User: The target is a PTS EIIA type-2 domain-containing protein from Alkalispirochaeta.

Target sequence: MMISSFLEVQAIELDFGKRRRQQIVERLVELAAGVDPLENQASLVREILQRDSEVSTAIGDGVAIPHKLTPLVSRPQAAFLQTRKGGHFSSPDGIPVRLFFLLLAPEGAVNEHLRTLSKLARILHDARFREALLDAEEPQEVLEMIRSREG

Starting minibinder: MSRRRRRRRRRRRRRRRRELAEELIDKLSEFLKRGKSIEDDVLDEMLEEIVDSSDDDDEEEIVELIRRMLPENRRFARRLVRRFRRIFRRR

The two are predicted to dock like this:
């Protein structure tokens, strides 16, 4: 499944001004809920924060992919958030995390979730792609860049 | 390109490829710990991403990484190594 098939412009926020890990996760969940309403957003935020505290979802080079299989969603959901100042996430290389992709999937959708995670991680390991995301000025640009890389 | 520049570029590429392989294998480990069944075509797609980002010299390093990161799933790790080698060597 292509990331661009369930990431929508209204779930994309650029130049987010808050830096605390909880604030970033709260905003990511809020963005996803704006596309497909979610009950118990606070519970989902806690689940994601707990998942991240077990094994950091930061993958280095300023990127984190907070992700969770959860019964709280009925279909795959995504959100993207960029912060130029860097969020307070623990990262394996000490580089401030500035690019955040939330990926959520229903509990039983493990194979498709893993397929999406692996493709996203691959495209985000490209430095030129990360730099383009940091420089994006409009949410639609983000979707177009992702579409071009999924090809 | 000077030898020094080539060494720096090669070292950066190896670090990047190792980080991707580590990230993908860690996600496999996460789902295996939860008792999830992972389909062969998904494994192959993940392994192709790792191979596409790797040098010809990286085969044994990635095999060792798979074995190290999946110590509680040795039968699965052997299966994953076998599939990785097949995909790696086709390129």
């Amino acid at each position: 499944m292509m990331i661009s098939s369930f990431l929508e412009v209204q779930a994309i926020e650029l130049d987010f001004g808050k830096r605390r890990r909880q604030q970033i996760v709260e905003r990511l969940v809020e963005l996803a809920a704006g596309v497909d309403p979610l009950e118990n957003q606070a519970s989902l935020v806690r689940e994601i924060l707990q998942r991240d505290s077990e094994v950091s979802t930061a993958i280095g080079d300023g990127v984190a992919i907070p992700h969770k299989l959860t019964p709280l969603v009925s279909r795959p959901q995504a959100a993207f958030l960029q912060t130029r100042k860097g969020g307070h996430f623990s990262s394996p290389d000490g580089i401030p995390v500035r690019l955040f992709f939330l990926l959520l999937a229903p509990e039983g959708a493990v194979n498709e979730h893993l397929r999406t995670l692996s493709k996203l991680a691959r495209i985000l390991h490209d430095a030129r792609f990360r730099e383009a995301l940091l420089d994006a000025e409009e949410p639609q640009e983000v979707l177009e860049m992702i579409r071009s890389r999924e090809g | 390109m000077s030898r020094r520049r080539r060494r720096r570029r090669r070292r950066r590429r190896r670090r990047r490829r190792r980080e991707l392989a580590e990230e993908l294998i860690d996600k496999l480990s996460e789902f295996l710990k939860r008792g999830k069944s992972i389909e062969d075509d998904v494994l192959d797609e993940m392994l192709e991403e790792i191979v596409d980002s790797s040098d010809d010299d990286d085969e044994e390093e990635i095999v060792e990484l798979i074995r190290r990161m999946l110590p509680e799933n040795r039968r699965f790790a052997r299966r994953l190594v076998r599939r990785f080698r097949r995909i790696f060597r086709r390129r």

All structures and binding changes here are computed predictions, not experimental observations. What does E to R at binder position 19 do?

Model: This variant is predicted to bind much better and becomes the current lead. On the binder's first helix, E19 sits near the target's similarly charged D61 and D93. R19 forms salt bridges with both, apparently turning repulsion into attraction.

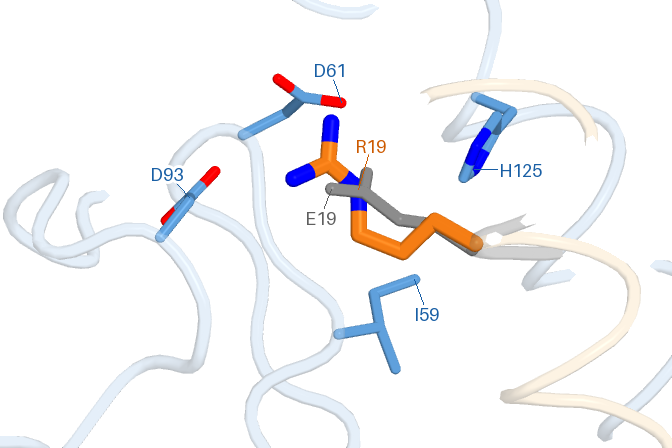
E to R at position 19 near target D61 and D93, with the old side chain gray, the new one orange and target residues blue. Throughout, dashed lines are the polar contacts of just the one model drawn; some don't hold up in repeat predictions, and the text doesn't count them.

User: What about L to M at position 20, I to V at 38 and M to Q at 46?

Model: The result is a much poorer predicted binder, so the lead stays. In the lead, L20 rests against the target's A121 and H125, while loop residue I38 and second-helix M46 meet its L114. Thinning that hydrophobic cover may hurt, but the variant has no reliable pose to inspect.

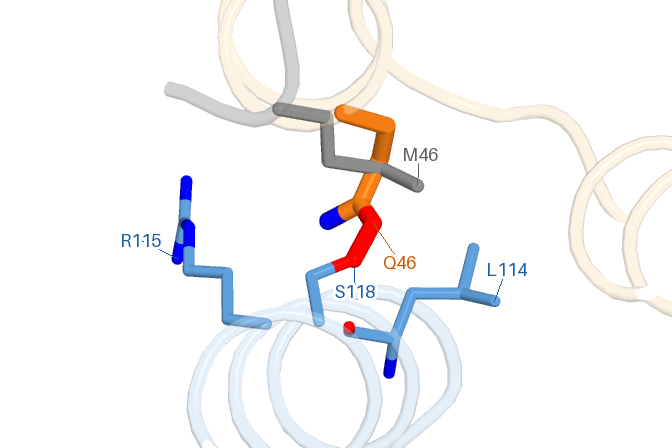
M to Q at position 46, with target L114, R115 and S118.

User: And L to E at position 20, L to E at 28 and K to F at 36?

Model: Predicted binding is much worse, and the edits are dropped. Acids replace leucines facing the target's A121 and L114, and F36 cannot keep the lysine's salt bridge to target E107. Any of these could matter, as the binder's placement is uncertain.

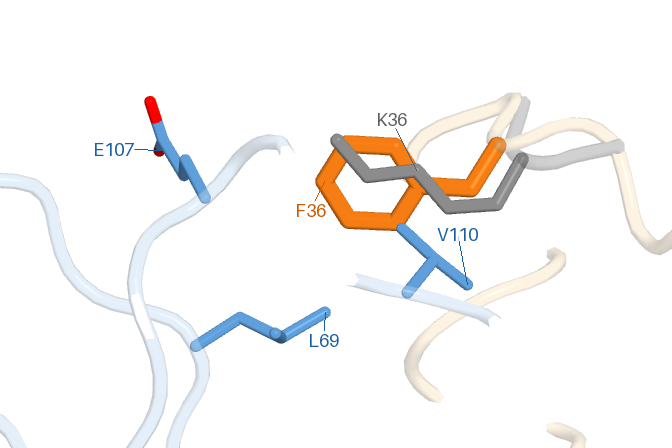
K to F at position 36, with target L69, E107 and V110.

User: How does V to R at position 42 fare alone?

Model: It is predicted to bind much worse than the lead and is discarded. V42, on the second helix, touches the target's N111. No trustworthy pose emerges, but a long, positive side chain might crowd this spot or repel target R115.

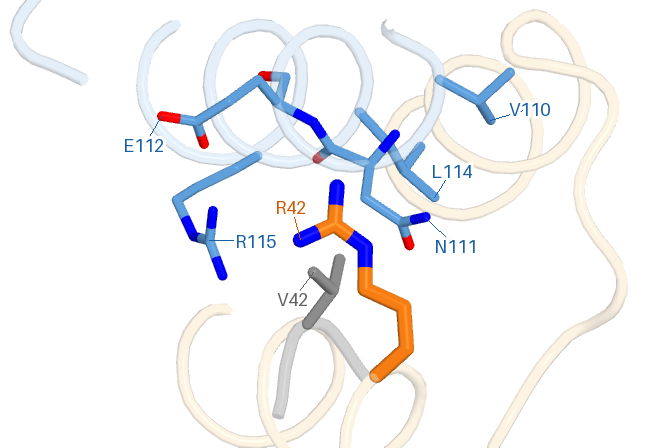
V to R at position 42, overlaid on the earlier design's pose near target N111 and R115.

User: What happens with R to L at position 16, L to F at 20 and E to K at 45?

Model: This is a much poorer predicted binder, and the lead stands. The edits remove the partners for salt bridges with the target's D61 and R115, and add bulk beside its A121. Without a dependable pose, the cause stays open.

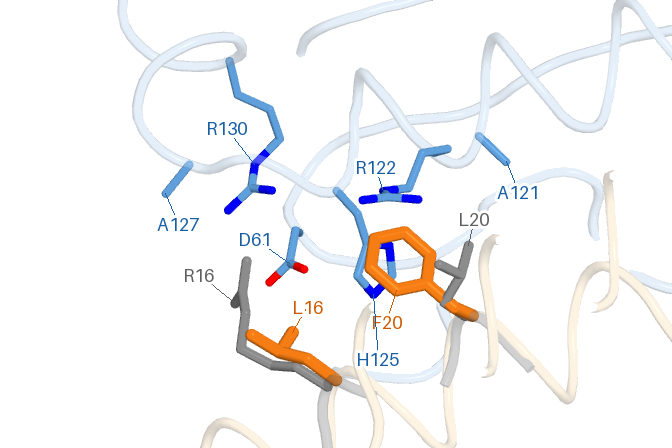
R to L at position 16 and L to F at 20, overlaid on the earlier design's pose near target D61, A121 and H125.

User: What about E to F at position 23?

Model: The variant is predicted to bind much better and takes over as the current lead. E23, on the first helix, lies against the target's I59, whereas F23 also reaches its H67 and A121. An aromatic ring probably suits this largely nonpolar patch better than a charge that is costly to bury.

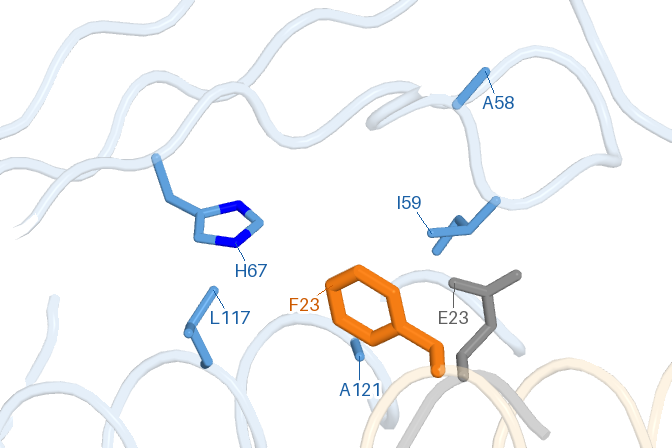
E to F at position 23, with target I59, H67, L117 and A121.

User: And F to I at position 23, I to V at 25 and E to R at 49?

Model: Together they give a much poorer predicted binder and are not kept. I23 retains the target's I59 but loses its H67 and A121. R49 replaces salt bridges to target K119 and R122 with like charges. Both are plausible causes, while position 25 makes no lasting contact either way.

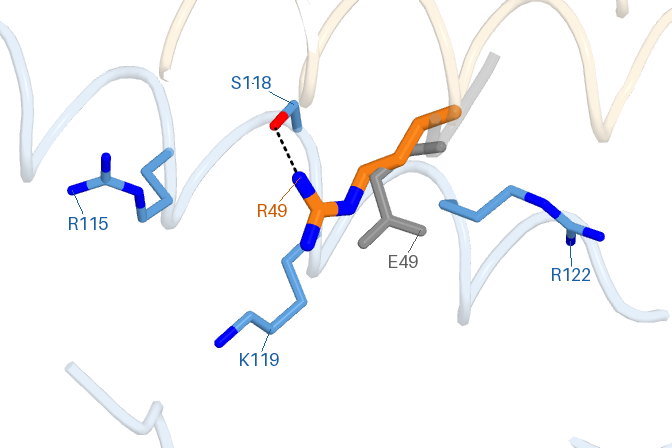
E to R at position 49, with target S118, K119 and R122.

User: What does R to E at position 34 do?

Model: Predicted binding is about the same, so the lead keeps R34. The edit removes a salt bridge to the target's E107, and binder K36 loses its bridge there too, suggesting these pairings add little.

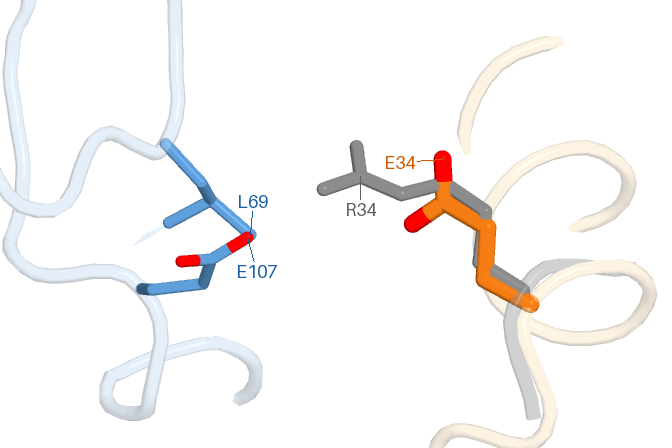
R to E at position 34, with target L69 and E107.

User: What about R to Y at position 19, E to N at 30 and K to N at 36?

Model: This variant is predicted to bind worse and is set aside. Salt bridges to the target's D93, R51 and E107 disappear, and neither Y19 nor N30 finds a stable partner. The combined loss may explain the decline.

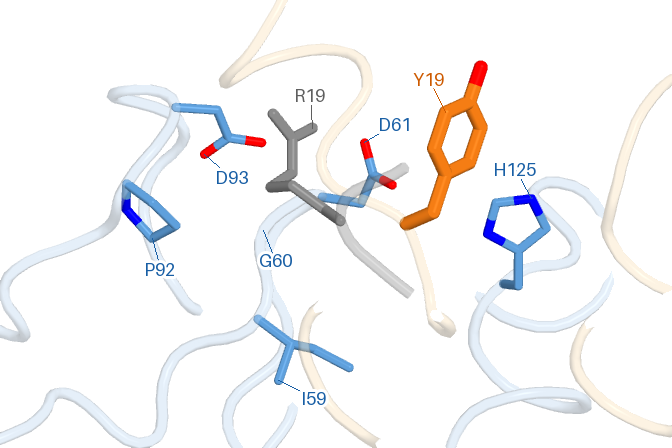
R to Y at position 19, with target D61, P92 and D93.

User: And K to E at position 27?

Model: It is an equally good predicted binder, roughly, and the lead is unchanged. K27 sits near the target's positive R51, whereas E27 forms a salt bridge with it and hydrogen-bonds to target H67. Binder E30 loses its own bridge to R51, perhaps cancelling the gain.

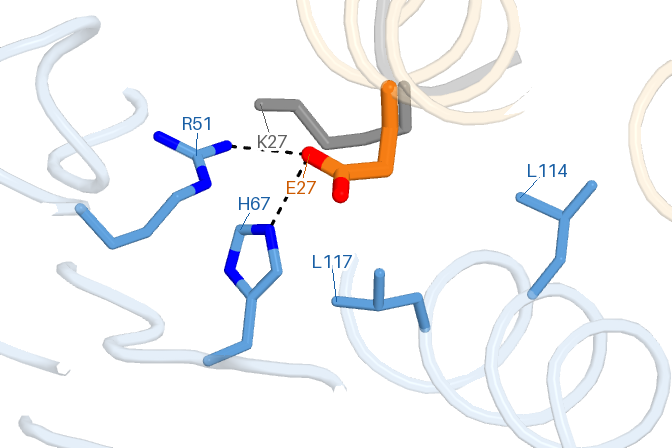
K to E at position 27, with target R51 and H67.

User: How about L to W at position 28, E to H at 39 and E to W at 45?

Model: The variant is predicted to bind much worse, so the lead holds. W28 only grazes the target's L114, like the leucine, and H39 keeps the backbone hydrogen bond to its N111. W45 lies against target R115 and K119 without the former salt bridge, and binder R16 loses its bridge to target D61. The extra bulk may shift the fit.

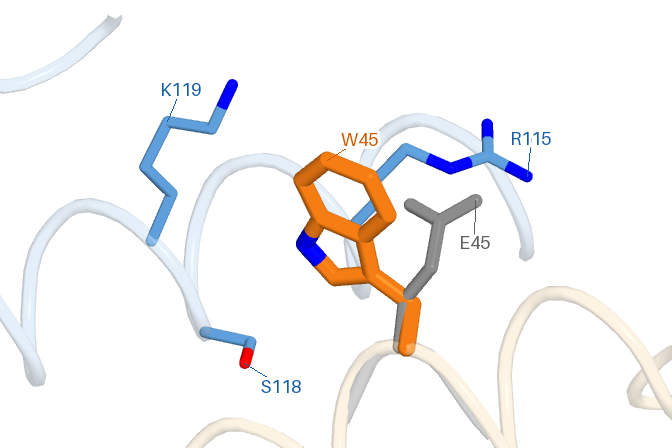
E to W at position 45, with target R115 and K119.

User: What about L to Y at position 20, I to Y at 38 and E to L at 49?

Model: These make a much poorer predicted binder and are dropped. Y20 loses the target's H125, Y38 gains no new partners, and L49 gives up salt bridges to target K119 and R122. The individual costs cannot be separated.

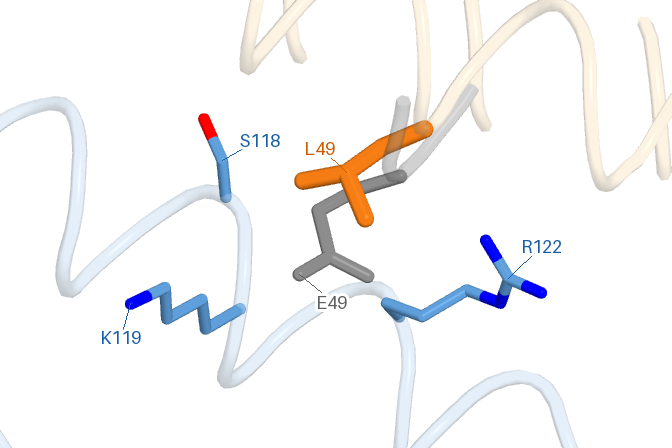
E to L at position 49, with target S118, K119 and R122.

User: And L to M at position 20, V to A at 42 and E to V at 45?

Model: This is a better predicted binder and becomes the current lead. M20 keeps the leucine's contacts with the target's A121, R122 and H125. A42 touches only target N111, and V45 rests against its R115 and K119 with no salt bridge. Smaller side chains may let the binder settle, since its F23 now reaches target I65 and L117. M20 also appeared in a losing variant, so it cannot be credited alone.

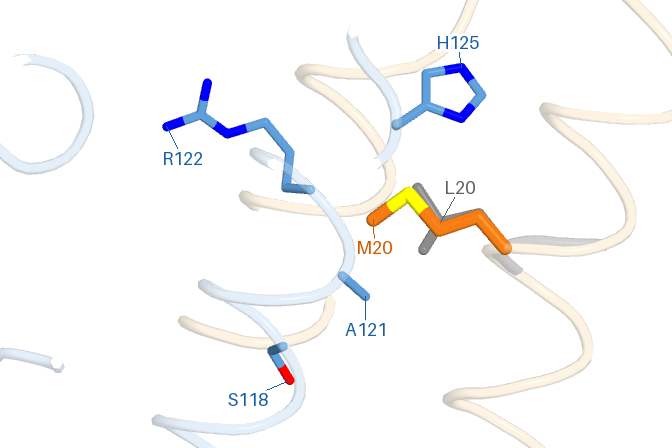
L to M at position 20, with target A121, R122 and H125.

User: What happens with M to Q at position 20, L to F at 24 and D to E at 41?

Model: Predicted binding is worse, and the lead remains. F24 keeps the leucine's partners, and E41 preserves the salt bridge to the target's R115. Polar Q20 largely withdraws from target A121, R122 and H125, making it the likeliest cause.

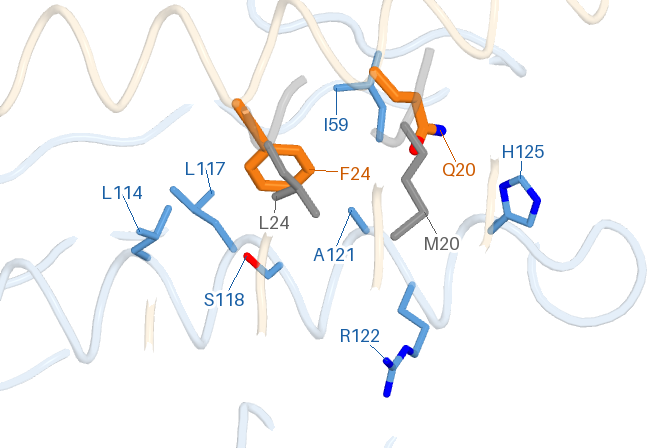
L to F at position 24 and M to Q at 20, with target L117, S118, A121 and H125.

User: What about K to H at position 27, F to E at 31 and S to V at 53?

Model: The variant is predicted to bind better and is the new current lead. H27 keeps the hydrogen bond to the target's H67, adds contact with its L117 and removes a positive charge near its R51. V53 touches target R122 as well as H125. These gains may outweigh E31 retaining only target L69, where the phenylalanine also covered V110 and L114.

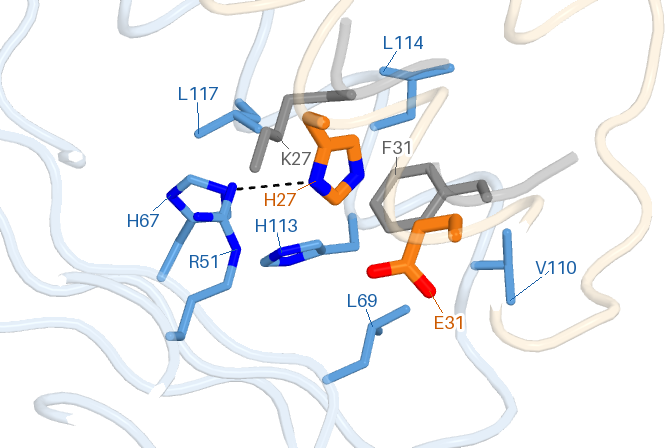
K to H at position 27 and F to E at 31, with target R51, H67, L69 and L117.

User: And E to D at position 49?

Model: Predicted binding hardly changes, so E49 stays. The shorter acid gains a salt bridge to the target's R122 and hydrogen bonds to its S118 and K119 backbone, while binder V53 loses contact with R122. Either acid seems to fit.

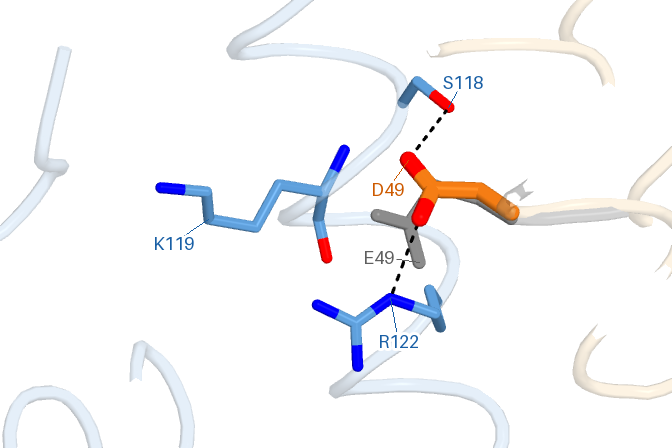
E to D at position 49, with target S118, K119 and R122.

User: How about R to I at position 17, R to Q at 19 and E to H at 49?

Model: It is predicted to bind about as well as the lead, which stays. I17 only brushes the target's H125, and H49 keeps the glutamate's neighbours. Q19 trades salt bridges to target D61 and D93 for a hydrogen bond to D61. Removing the original repulsion at 19 may therefore matter more than supplying a positive charge.

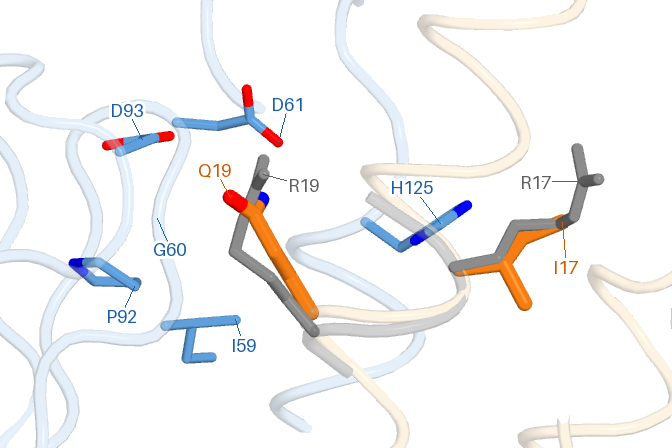
R to Q at position 19 and R to I at 17, with target D61, D93 and H125.

User: What about M to Q at position 20, D to E at 52 and V to R at 53?

Model: This is a poorer predicted binder and is not adopted. Q20 again loosens contact with the target's A121, R122 and H125. E52 loses the salt bridge to target R122, and R53 no longer touches that residue, so all three edits could contribute.

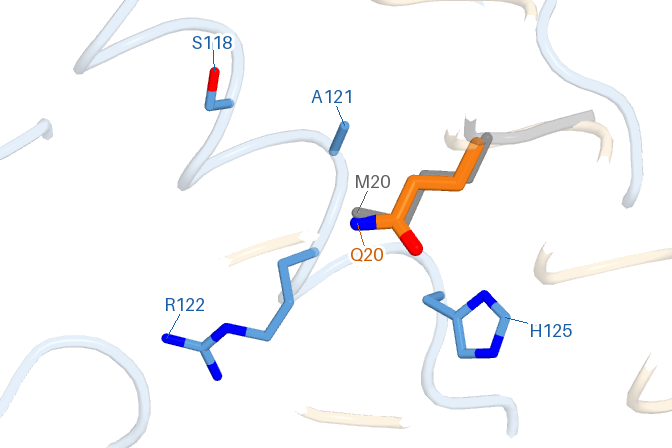
M to Q at position 20, with target A121, R122 and H125.

User: Which design comes out best overall?

Model: The current lead, which carries R19, M20, F23, H27, E31, A42, V45 and V53. It is predicted to bind much better than the start, with a confidently modelled interface.

Final sequence: MSRRRRRRRRRRRRRRRRRMAEFLIDHLSEELKRGKSIEDDALDVMLEEIVDVSDDDDEEEIVELIRRMLPENRRFARRLVRRFRRIFRRR

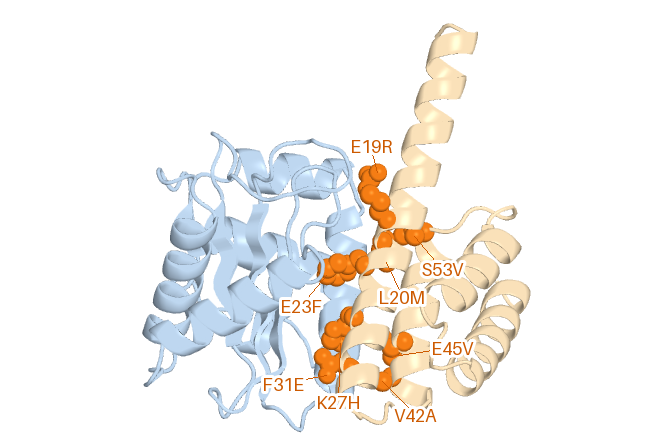
The final complex, with the target pale blue, the binder pale orange and side chains that differ from the start as orange spheres.

User: What does this target want from a binder?

Model: Most clearly, the predictions favor phenylalanine at binder position 23, against the target's I59, I65, H67, L117 and A121, and arginine instead of an acid at 19, facing its D61 and D93. Glutamine at 19 also appears tolerated.

Evidence from combined edits favors methionine or leucine at 20, against target A121, R122 and H125, histidine at 27 beside target H67, and valine at 53. Binder L24 and M46 supply further hydrophobic contact around target L114 to S118. Position 42 seems to suit a small side chain, and 49 accepts either acid, or apparently histidine, near target K119 and R122.

The predictions argue against arginine at 42 and, less directly, against polar or aromatic residues at 20 and tryptophan at 45. An added salt bridge does not by itself ensure better predicted binding.